# Nanobody mutations against a minor capsid protein

The target is a minor capsid protein: MRYNKRVSFSKETKGSYNPKTSKYDVKEQVYNEVPCNISPLSPQRTNLEYGDVTKDINVIRLNGYFEPQVTHAYIKGVKHIITKRIDYEHDTVFYAEEVK

The starting nanobody, numbered sequentially along its chain: QVQLQESGGGLVQPGGSLRLSCAASGFTISDAVMSWVRQAPGEGREWVSSIGPYSDTTFYAKSVKGRFTIARDNVKNTLYLLMDSLKSDDTAVYYCAKTTHTRTLLAESWGQGTQVTVSS

Structure prediction before any mutation:
């Protein structure tokens, strides 16, 4: 398996409440240009009916265990939400889908 | 064993508000994509809203954006749908689901549903 692509990760957490906007600010910690393999996950029909799925799921495979917890991935600058993390014996895999 | 139990449905007038709850057990809701899906009488199921794992990233169908708010309480392991400015078109059975991704009807688990009826 080749790890010739790059992904950046971020961890977004809730920051301080902002009374002017009535919303919490977002804090972000970034991990840039991590070597990876990226492949699409083709939708597969199971015993359950697929709904209105219009976004590709990307499988991001890292060469080794990735210790930090992260919430988002950036593939060629495009923001993705991480929907699943799997830590195998020697590597970490993320599933990610594009955020509009 | 994953279980989802919805509550909070009922009869409301147009323009009214409701809060739906979905108590989850057998998994941690902050580690999963959680979704609300609804089914109006005589219709197929329609995706309404999702919240991503690990963060407060939320997604809404065009028909409900600005009126509905998805949220979760990690202490209670409970998903919410806060519905404001309800319309007759929002009349449906609302299901809580642990879904594989956002904007999908493909779910690993479904609740039994709670009826929301909007009528004068």
């Amino acid at each position: 398996m080749r790890y010739n692509k790059r992904v950046s990760f971020s961890k977004e957490t809730k920051g301080s409440y902002n009374p002017k906007t009535s919303k919490y600010d977002v804090k972000e910690q970034v991990y840039n240009e991590v070597p990876c393999n990226i492949s699409p996950l083709s939708p597969q029909r199971t015993n359950l009916e697929y709904g209105d799925v219009t976004k590709d799921i990307n499988v991001i495979r890292l060469n080794g265990y990735f210790e930090p917890q992260v919430t988002h991935a950036y593939i060629k600058g495009v923001k993705h939400i991480i929907t699943k993390r799997i830590d195998y014996e020697h590597d970490t895999v993320f599933y990610a889908e594009e955020v509009k | 064993q994953v279980q989802l139990q919805e509550s909070g449905g009922g009869l409301v007038q147009p323009g009214g508000s409701l809060r739906l709850s979905c108590a989850a057990s057998g998994f941690t809701i902050s580690d999963a994509v959680m979704s609300w899906v609804r089914q109006a009488p005589g219709e197929g199921r329609e995706w309404v809203s999702s919240i991503g794992p690990y963060s407060d990233t939320t997604f809404y169908a065009k028909s409900v954006k600005g009126r509905f708010t998805i949220a979760r309480d990690n202490v209670k392991n409970t998903l919410y749908l806060l519905m404001d400015s309800l319309k007759s078109d929002d009349t449906a059975v609302y299901y809580c689901a642990k879904t594989t991704h956002t904007r999908t009807l493909l779910a690993e688990s479904w609740g039994q549903g709670t009826q929301v009826t909007v009528s004068s």

All structures and changes in binding here are computed predictions, not measurements.

Mutant 1. We begin with the nanobody mutation Leu105Glu in CDR3, which is predicted to diminish binding. The leucine has no steady contact with the target, and the mutant cannot be placed reliably, so contacts do not explain the result. One possibility is that a negative charge sits poorly near the target's Glu49.

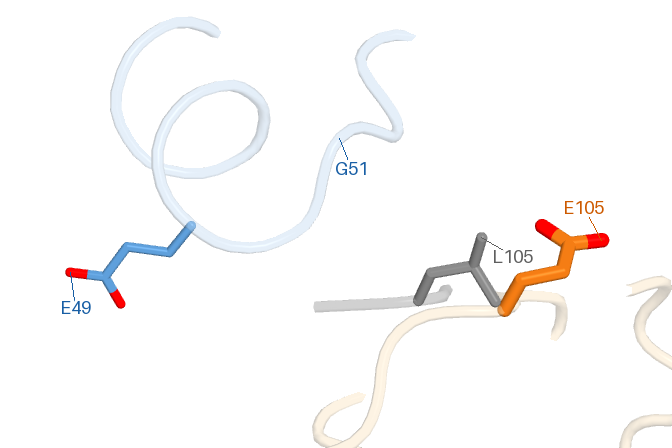
Leu105Glu near target Glu49 and Gly51, with the old side chain gray, the new one orange and target residues blue. Each close-up shows one of several predicted models, with close polar atoms joined by dashes; some don't hold up in repeat predictions, and the text doesn't count them.

Mutant 2. Thr102Ser, also in CDR3, is predicted to be damaging. Threonine rests against the target's Glu97 and hydrogen-bonds to it through both backbone and side chain. Serine keeps the hydroxyl but lacks the methyl group, so lost packing may be responsible, although the mutant's position on the target is uncertain.

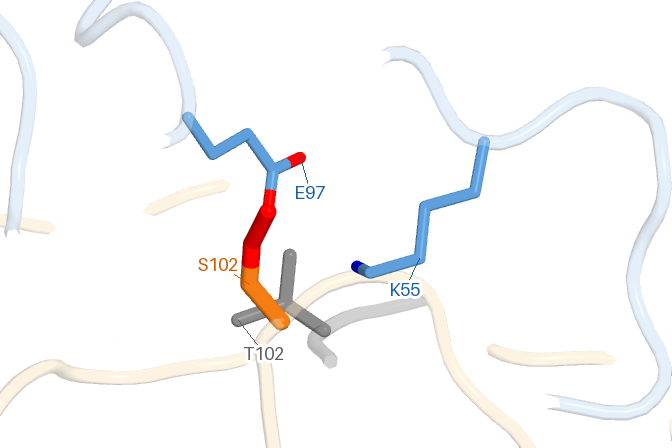
Thr102Ser with target Lys55 and Glu97.

Mutant 3. Together, Tyr54Arg, His101Tyr and Leu106Trp are predicted to diminish binding. In the parent sequence, our best so far, Tyr54 of CDR2 touches target Thr71. In CDR3, His101 meets target Val53 and Ile57, and Leu106 meets target Leu48 and Tyr50. The larger rings may fit badly, but no dependable complex emerges to show which mutation matters.

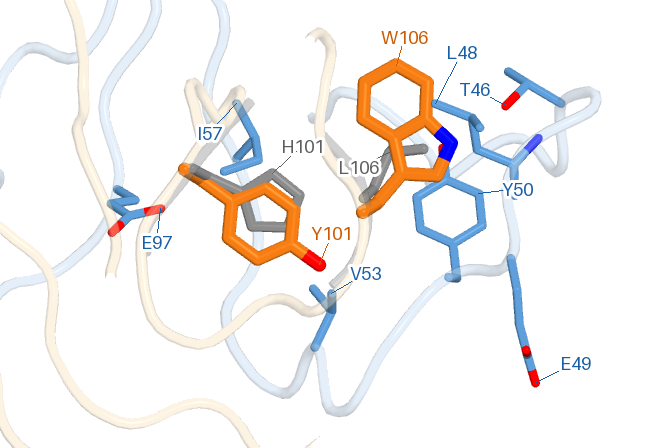
His101Tyr and Leu106Trp overlaid on the parent's pose, near target Leu48, Tyr50, Val53 and Ile57.

Mutant 4. Gly52Ala, His101Phe and Thr102Leu are jointly predicted to boost binding. Position 52 in CDR2 only grazes target Ile81, before and after. Phe101 gives up target Val53, keeps Ile57 and adds Leu41, Glu49, Tyr50 and Tyr95, a largely hydrophobic patch that should suit a phenyl ring. Leu102 loses the hydroxyl's bond to target Glu97, but keeps the backbone bond and packing there and reaches Thr83.

The nanobody also shifts: its Tyr54 gains a hydrogen bond to the backbone of target Arg85, its Arg103 forms a salt bridge with Glu97, and its Thr57 loses a hydrogen bond to His72. We cannot divide the credit from this mutant alone, and all three mutations enter the parent sequence.

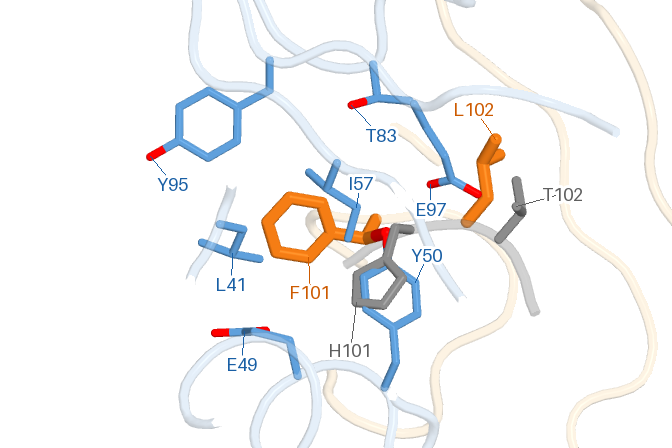
His101Phe and Thr102Leu among target Leu41, Glu49, Tyr50, Ile57, Thr83, Tyr95 and Glu97.

Mutant 5. Combining Pro53Val, Thr100His and Leu102His is predicted to be severely damaging. All three original residues lie by target Thr83: Pro53 of CDR2 and Leu102 press against it, while Thr100 of CDR3 brushes it and Lys84. Polar histidine rings may suit this spot poorly, but without a reliable bound structure the cause stays open.

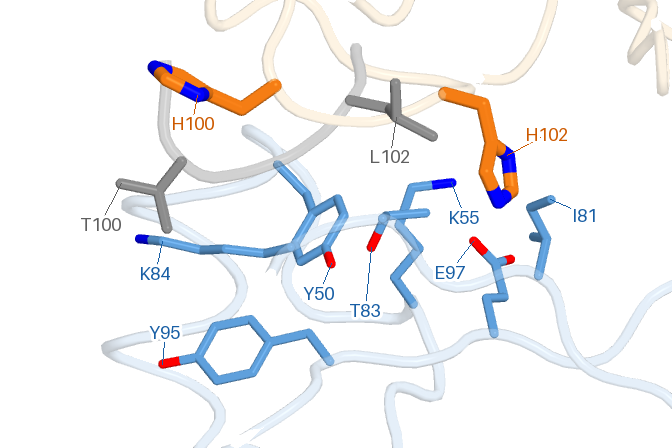
Leu102His and Thr100His near target Thr83, Lys84, Tyr95 and Glu97.

Mutant 6. Phe101Gly is predicted to diminish binding. The ring's broad contact shrinks to a light touch on target Tyr50. New hydrogen bonds form elsewhere, including one from binder Thr100 to the backbone of target Glu49, yet they do not compensate. This suggests that covering the hydrophobic patch matters, though glycine may also loosen the loop.

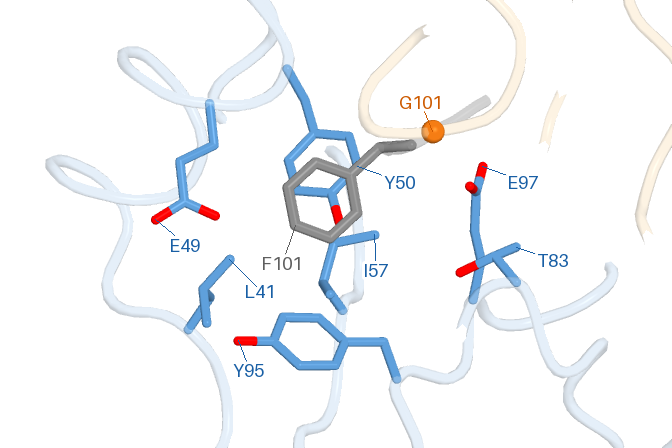
Phe101Gly with target Leu41, Glu49, Tyr50, Ile57 and Tyr95.

Mutant 7. The set Tyr54Phe, Thr57Ser and Glu108Asp is predicted to be tolerated, with binding about unchanged. Phe54 loses the hydrogen bond to target Arg85 but lies against it, and still meets Thr71, Ile82 and Lys84. Ser57 only skims target Ile81, where threonine packs, and Asp108 loses a faint contact with target Lys84. The ring at 54 may therefore matter more than its hydroxyl. The parent sequence stays as it is.

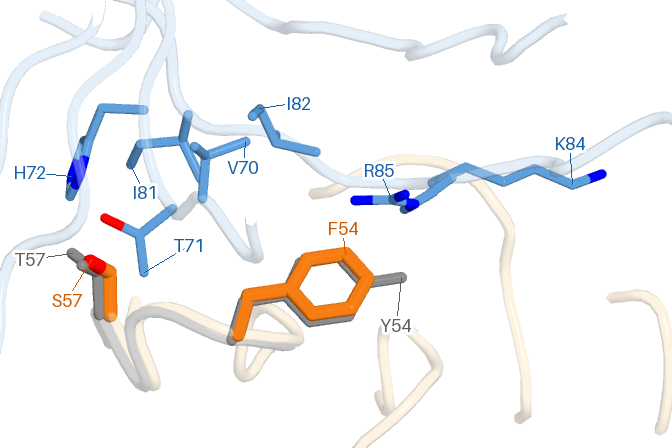
Tyr54Phe and Thr57Ser beside target Thr71, His72, Ile81, Ile82, Lys84 and Arg85.

Mutant 8. Leu105Lys is predicted to be advantageous, and it joins the parent sequence. Leucine grazes target Glu49 and lysine has no steady partner, so the effect seems indirect. Binder Thr104 gains a hydrogen bond to target Glu49, and binder Glu108 a salt bridge with Lys84. Binder Phe101 trades target Tyr50 for Arg45, and binder Phe59 loses Val99. Since glutamate at 105 has the opposite effect, a positive charge may be preferred near the acidic Glu49.

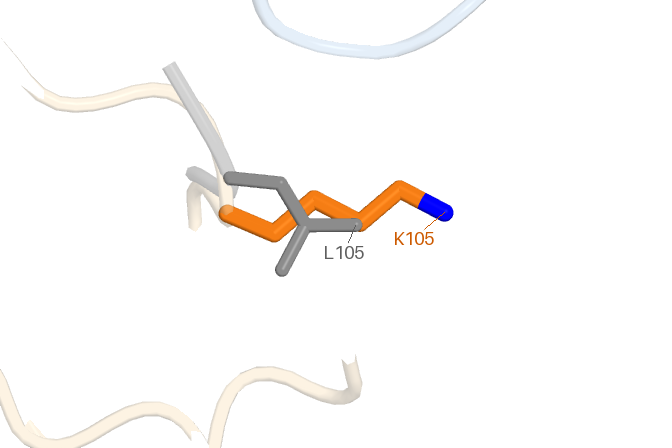
Leu105Lys, with no target residue close enough to be drawn.

Mutant 9. With Pro53Tyr, Thr100Glu and Arg103Trp, binding is predicted to diminish sharply. In the parent sequence, Pro53 sits on target Thr83, while Thr100 hydrogen-bonds to target Arg45 and touches Tyr95. Replacing Arg103 removes a positive charge close to target Lys55, but added bulk in the two loops may outweigh any relief. The mutant finds no convincing placement that would let us check.

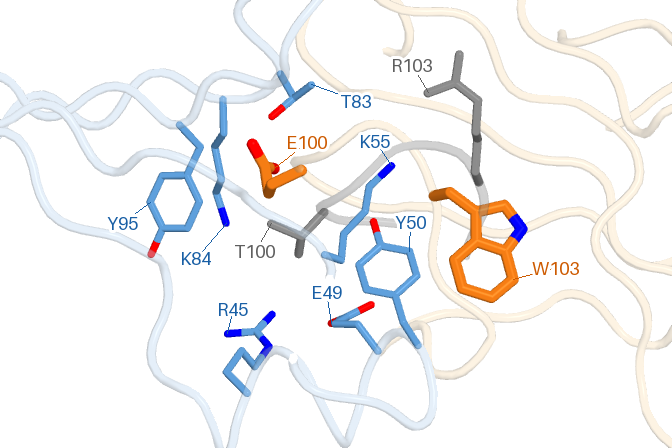
Arg103Trp and Thr100Glu overlaid on the parent's pose, near target Arg45, Lys55 and Tyr95.

Mutant 10. Pro53Ala, Thr57Met and Phe101Val are predicted to be very damaging as a group. The original residues contact target Thr83, Ile81 and the patch around Ile57, respectively. Valine is hydrophobic but probably too short to span that patch as phenylalanine does. The new contacts are uncertain, and the CDR2 mutations may share the blame.

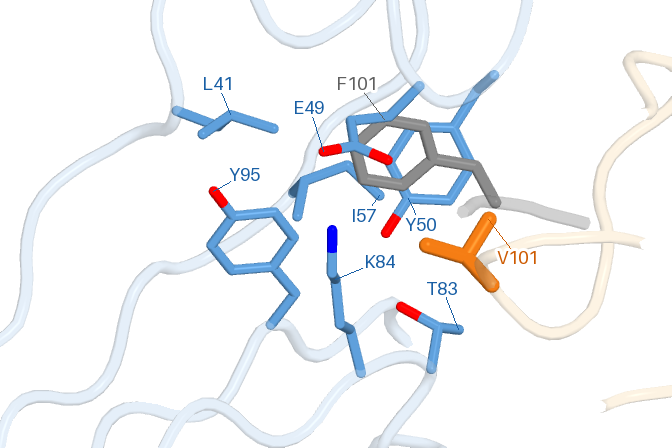
Phe101Val with target Leu41, Glu49, Ile57 and Tyr95.

Mutant 11. Leu102Thr, which restores the starting residue, is predicted to diminish binding greatly. Leucine lies against target Thr83 and Glu97 while its backbone hydrogen-bonds to Tyr50 and Glu97. With threonine, the complex is no longer well defined. Here position 102 is isolated, and we can infer that the longer nonpolar side chain helps seat CDR3.

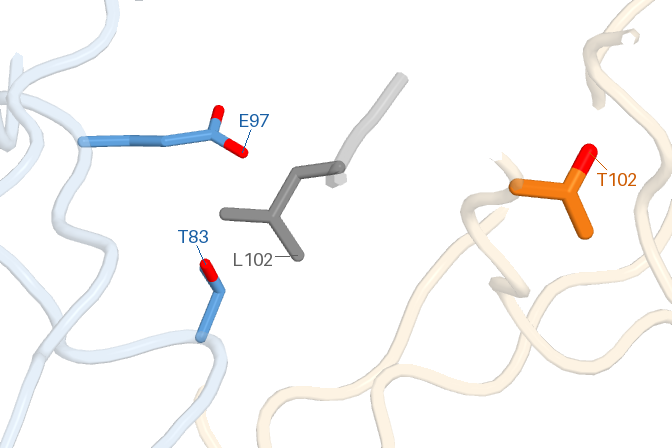
Leu102Thr overlaid on the parent's pose, beside target Thr83 and Glu97.

Mutant 12. On its own, Pro53Phe is predicted to be severely damaging. Proline touches only target Thr83, whereas phenylalanine also reaches Ile82, Lys84 and Arg85. However, the binder's neighboring Tyr54 loses its packing against target Thr71, Ile82 and Lys84 and moves to Gln69. The new ring appears to displace a better-placed one, so wider contact at one position can cost the interface as a whole.

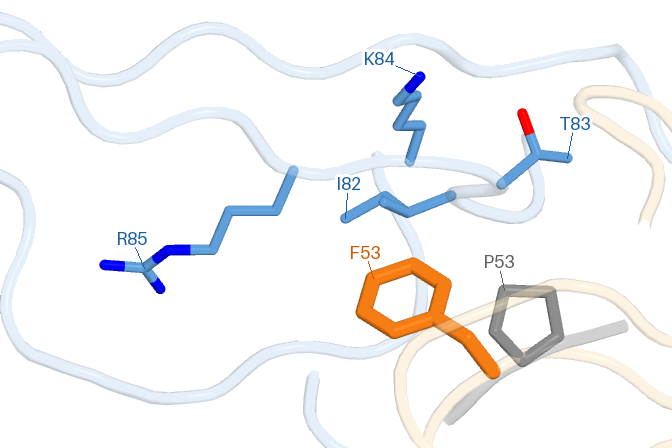
Pro53Phe with target Ile82, Thr83, Lys84 and Arg85.

Mutant 13. Next come Ser55Leu, Phe101Asn and Leu102Arg, which are predicted to diminish binding steeply. Ser55 of CDR2 normally rests on target Thr71, while Phe101 and Leu102 supply nonpolar packing in CDR3. An amide and a charged group are costly to bury, which could explain the loss, but the modelled arrangement is too doubtful to tell.

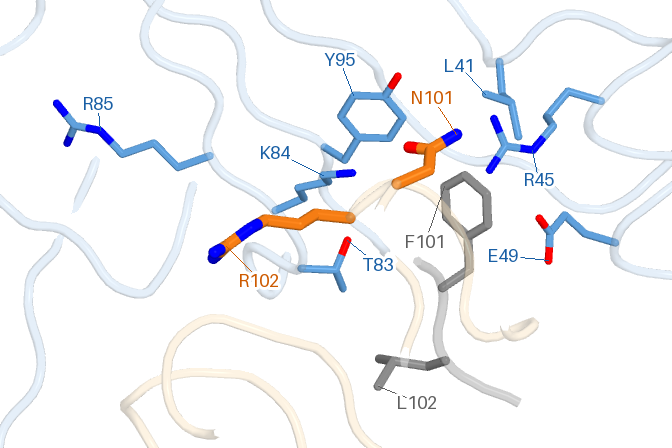
Phe101Asn and Leu102Arg overlaid on the parent's pose, near target Leu41, Arg45, Thr83 and Tyr95.

Mutant 14. Phe59Leu in CDR2 is predicted to boost binding, and we carry it into the parent sequence. Phenylalanine leans on target Ile81. Leucine instead meets target Val99, and the binder's Leu102 now reaches Ile81. The smaller hydrophobic side chain plausibly lets the two loops share this surface more snugly.

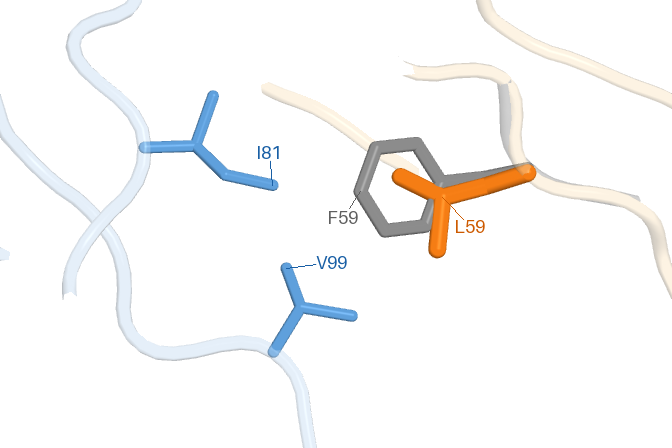
Phe59Leu with target Ile81 and Val99.

Mutant 15. In this new parent sequence, Leu102Thr is again predicted to be highly damaging. Leucine now spans target Ile81, Thr83 and Glu97, and the threonine version cannot be positioned with confidence. The preference for leucine at 102 thus holds with either phenylalanine or leucine at 59.

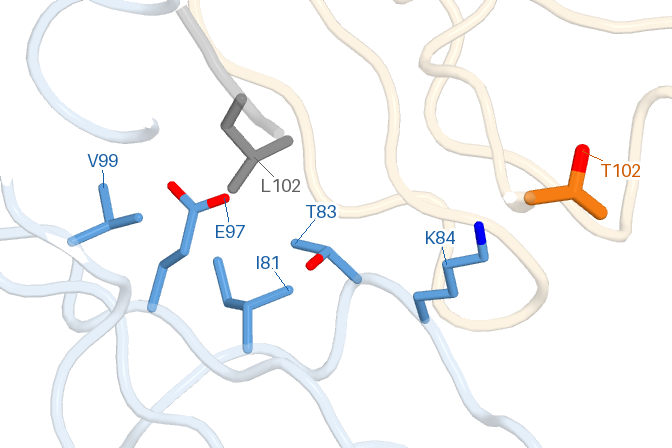
Leu102Thr overlaid on the parent's pose, near target Ile81, Thr83, Glu97 and Val99.

Mutant 16. Introducing Phe101Lys, Leu102His and Leu106Tyr is predicted to diminish binding drastically. Phe101 covers the target patch around Ile57, Leu102 the area around Thr83, and Leu106 the helix residues Leu48 and Glu49. Each replacement is more polar, which probably disrupts this packing, although we have no trustworthy picture of the new contacts.

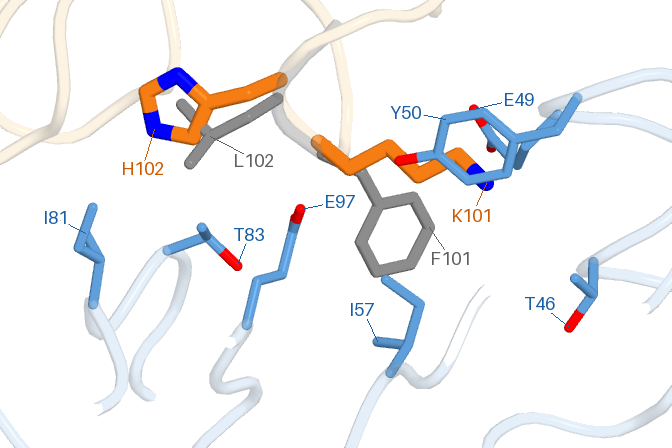
Phe101Lys and Leu102His overlaid on the parent's pose, near target Glu49, Ile57, Ile81, Thr83 and Glu97.

Mutant 17. The combination of Pro53Ala, Lys105Leu and Leu106Arg is predicted to be very damaging. Ala53 still touches target Thr83, and Arg106 keeps target Leu48 and Glu49 while adding a hydrogen bond to the Leu48 backbone. Position 105 loses a glancing contact with Glu49, and binder Thr104 loses the hydrogen bond that came with Lys105. These small changes hardly explain so large a drop, and the loss of proline's rigidity may contribute.

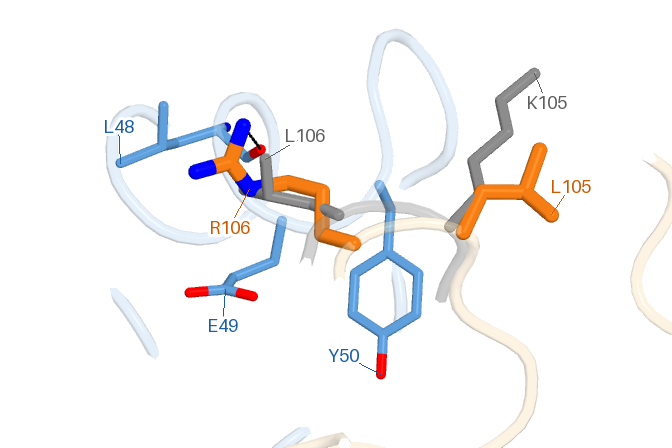
Leu106Arg and Lys105Leu beside target Leu48, Glu49 and Tyr50.

The best design overall is mutant 14, which carries Gly52Ala, Phe59Leu, His101Phe, Thr102Leu and Leu105Lys. It is predicted to bind far better than the starting nanobody, with moderate confidence in the modelled interface.

Its sequence is: QVQLQESGGGLVQPGGSLRLSCAASGFTISDAVMSWVRQAPGEGREWVSSIAPYSDTTLYAKSVKGRFTIARDNVKNTLYLLMDSLKSDDTAVYYCAKTTFLRTKLAESWGQGTQVTVSS

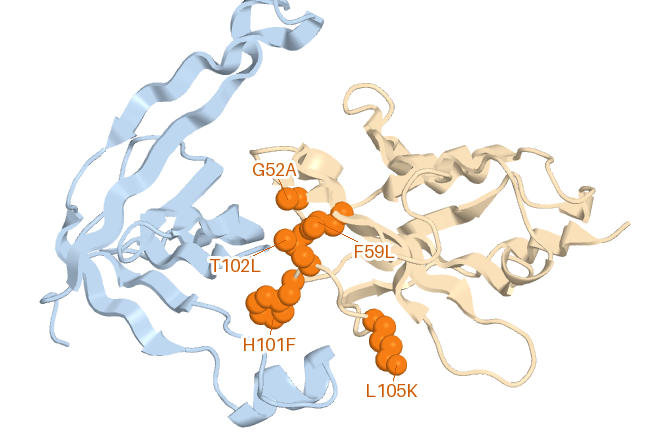
The whole final complex, with the target pale blue, the nanobody pale orange and side chains that differ from the start as orange spheres.

So what does this target want from a binder? The predictions favor a hydrophobic center in CDR3: phenylalanine at 101 over target Leu41, Ile57 and Tyr95, and leucine at 102 across target Ile81, Thr83 and Glu97. Around it, binder Thr100 and Thr104 hydrogen-bond to target Arg45 and Glu49, and binder Leu106 rests on the helix. At 105, lysine is favored over leucine, and glutamate is disfavored.

In CDR2, the predictions favor a compact proline at 53, an aromatic ring at 54 against target Thr71, Ile82 and Lys84, and leucine at 59 beside target Val99. They argue against a bulky ring at 53, removing the ring at 101, or a small polar residue at 102. Charged replacements at 101, 102 and 106 also look unfavorable, though that evidence comes only from combined mutations.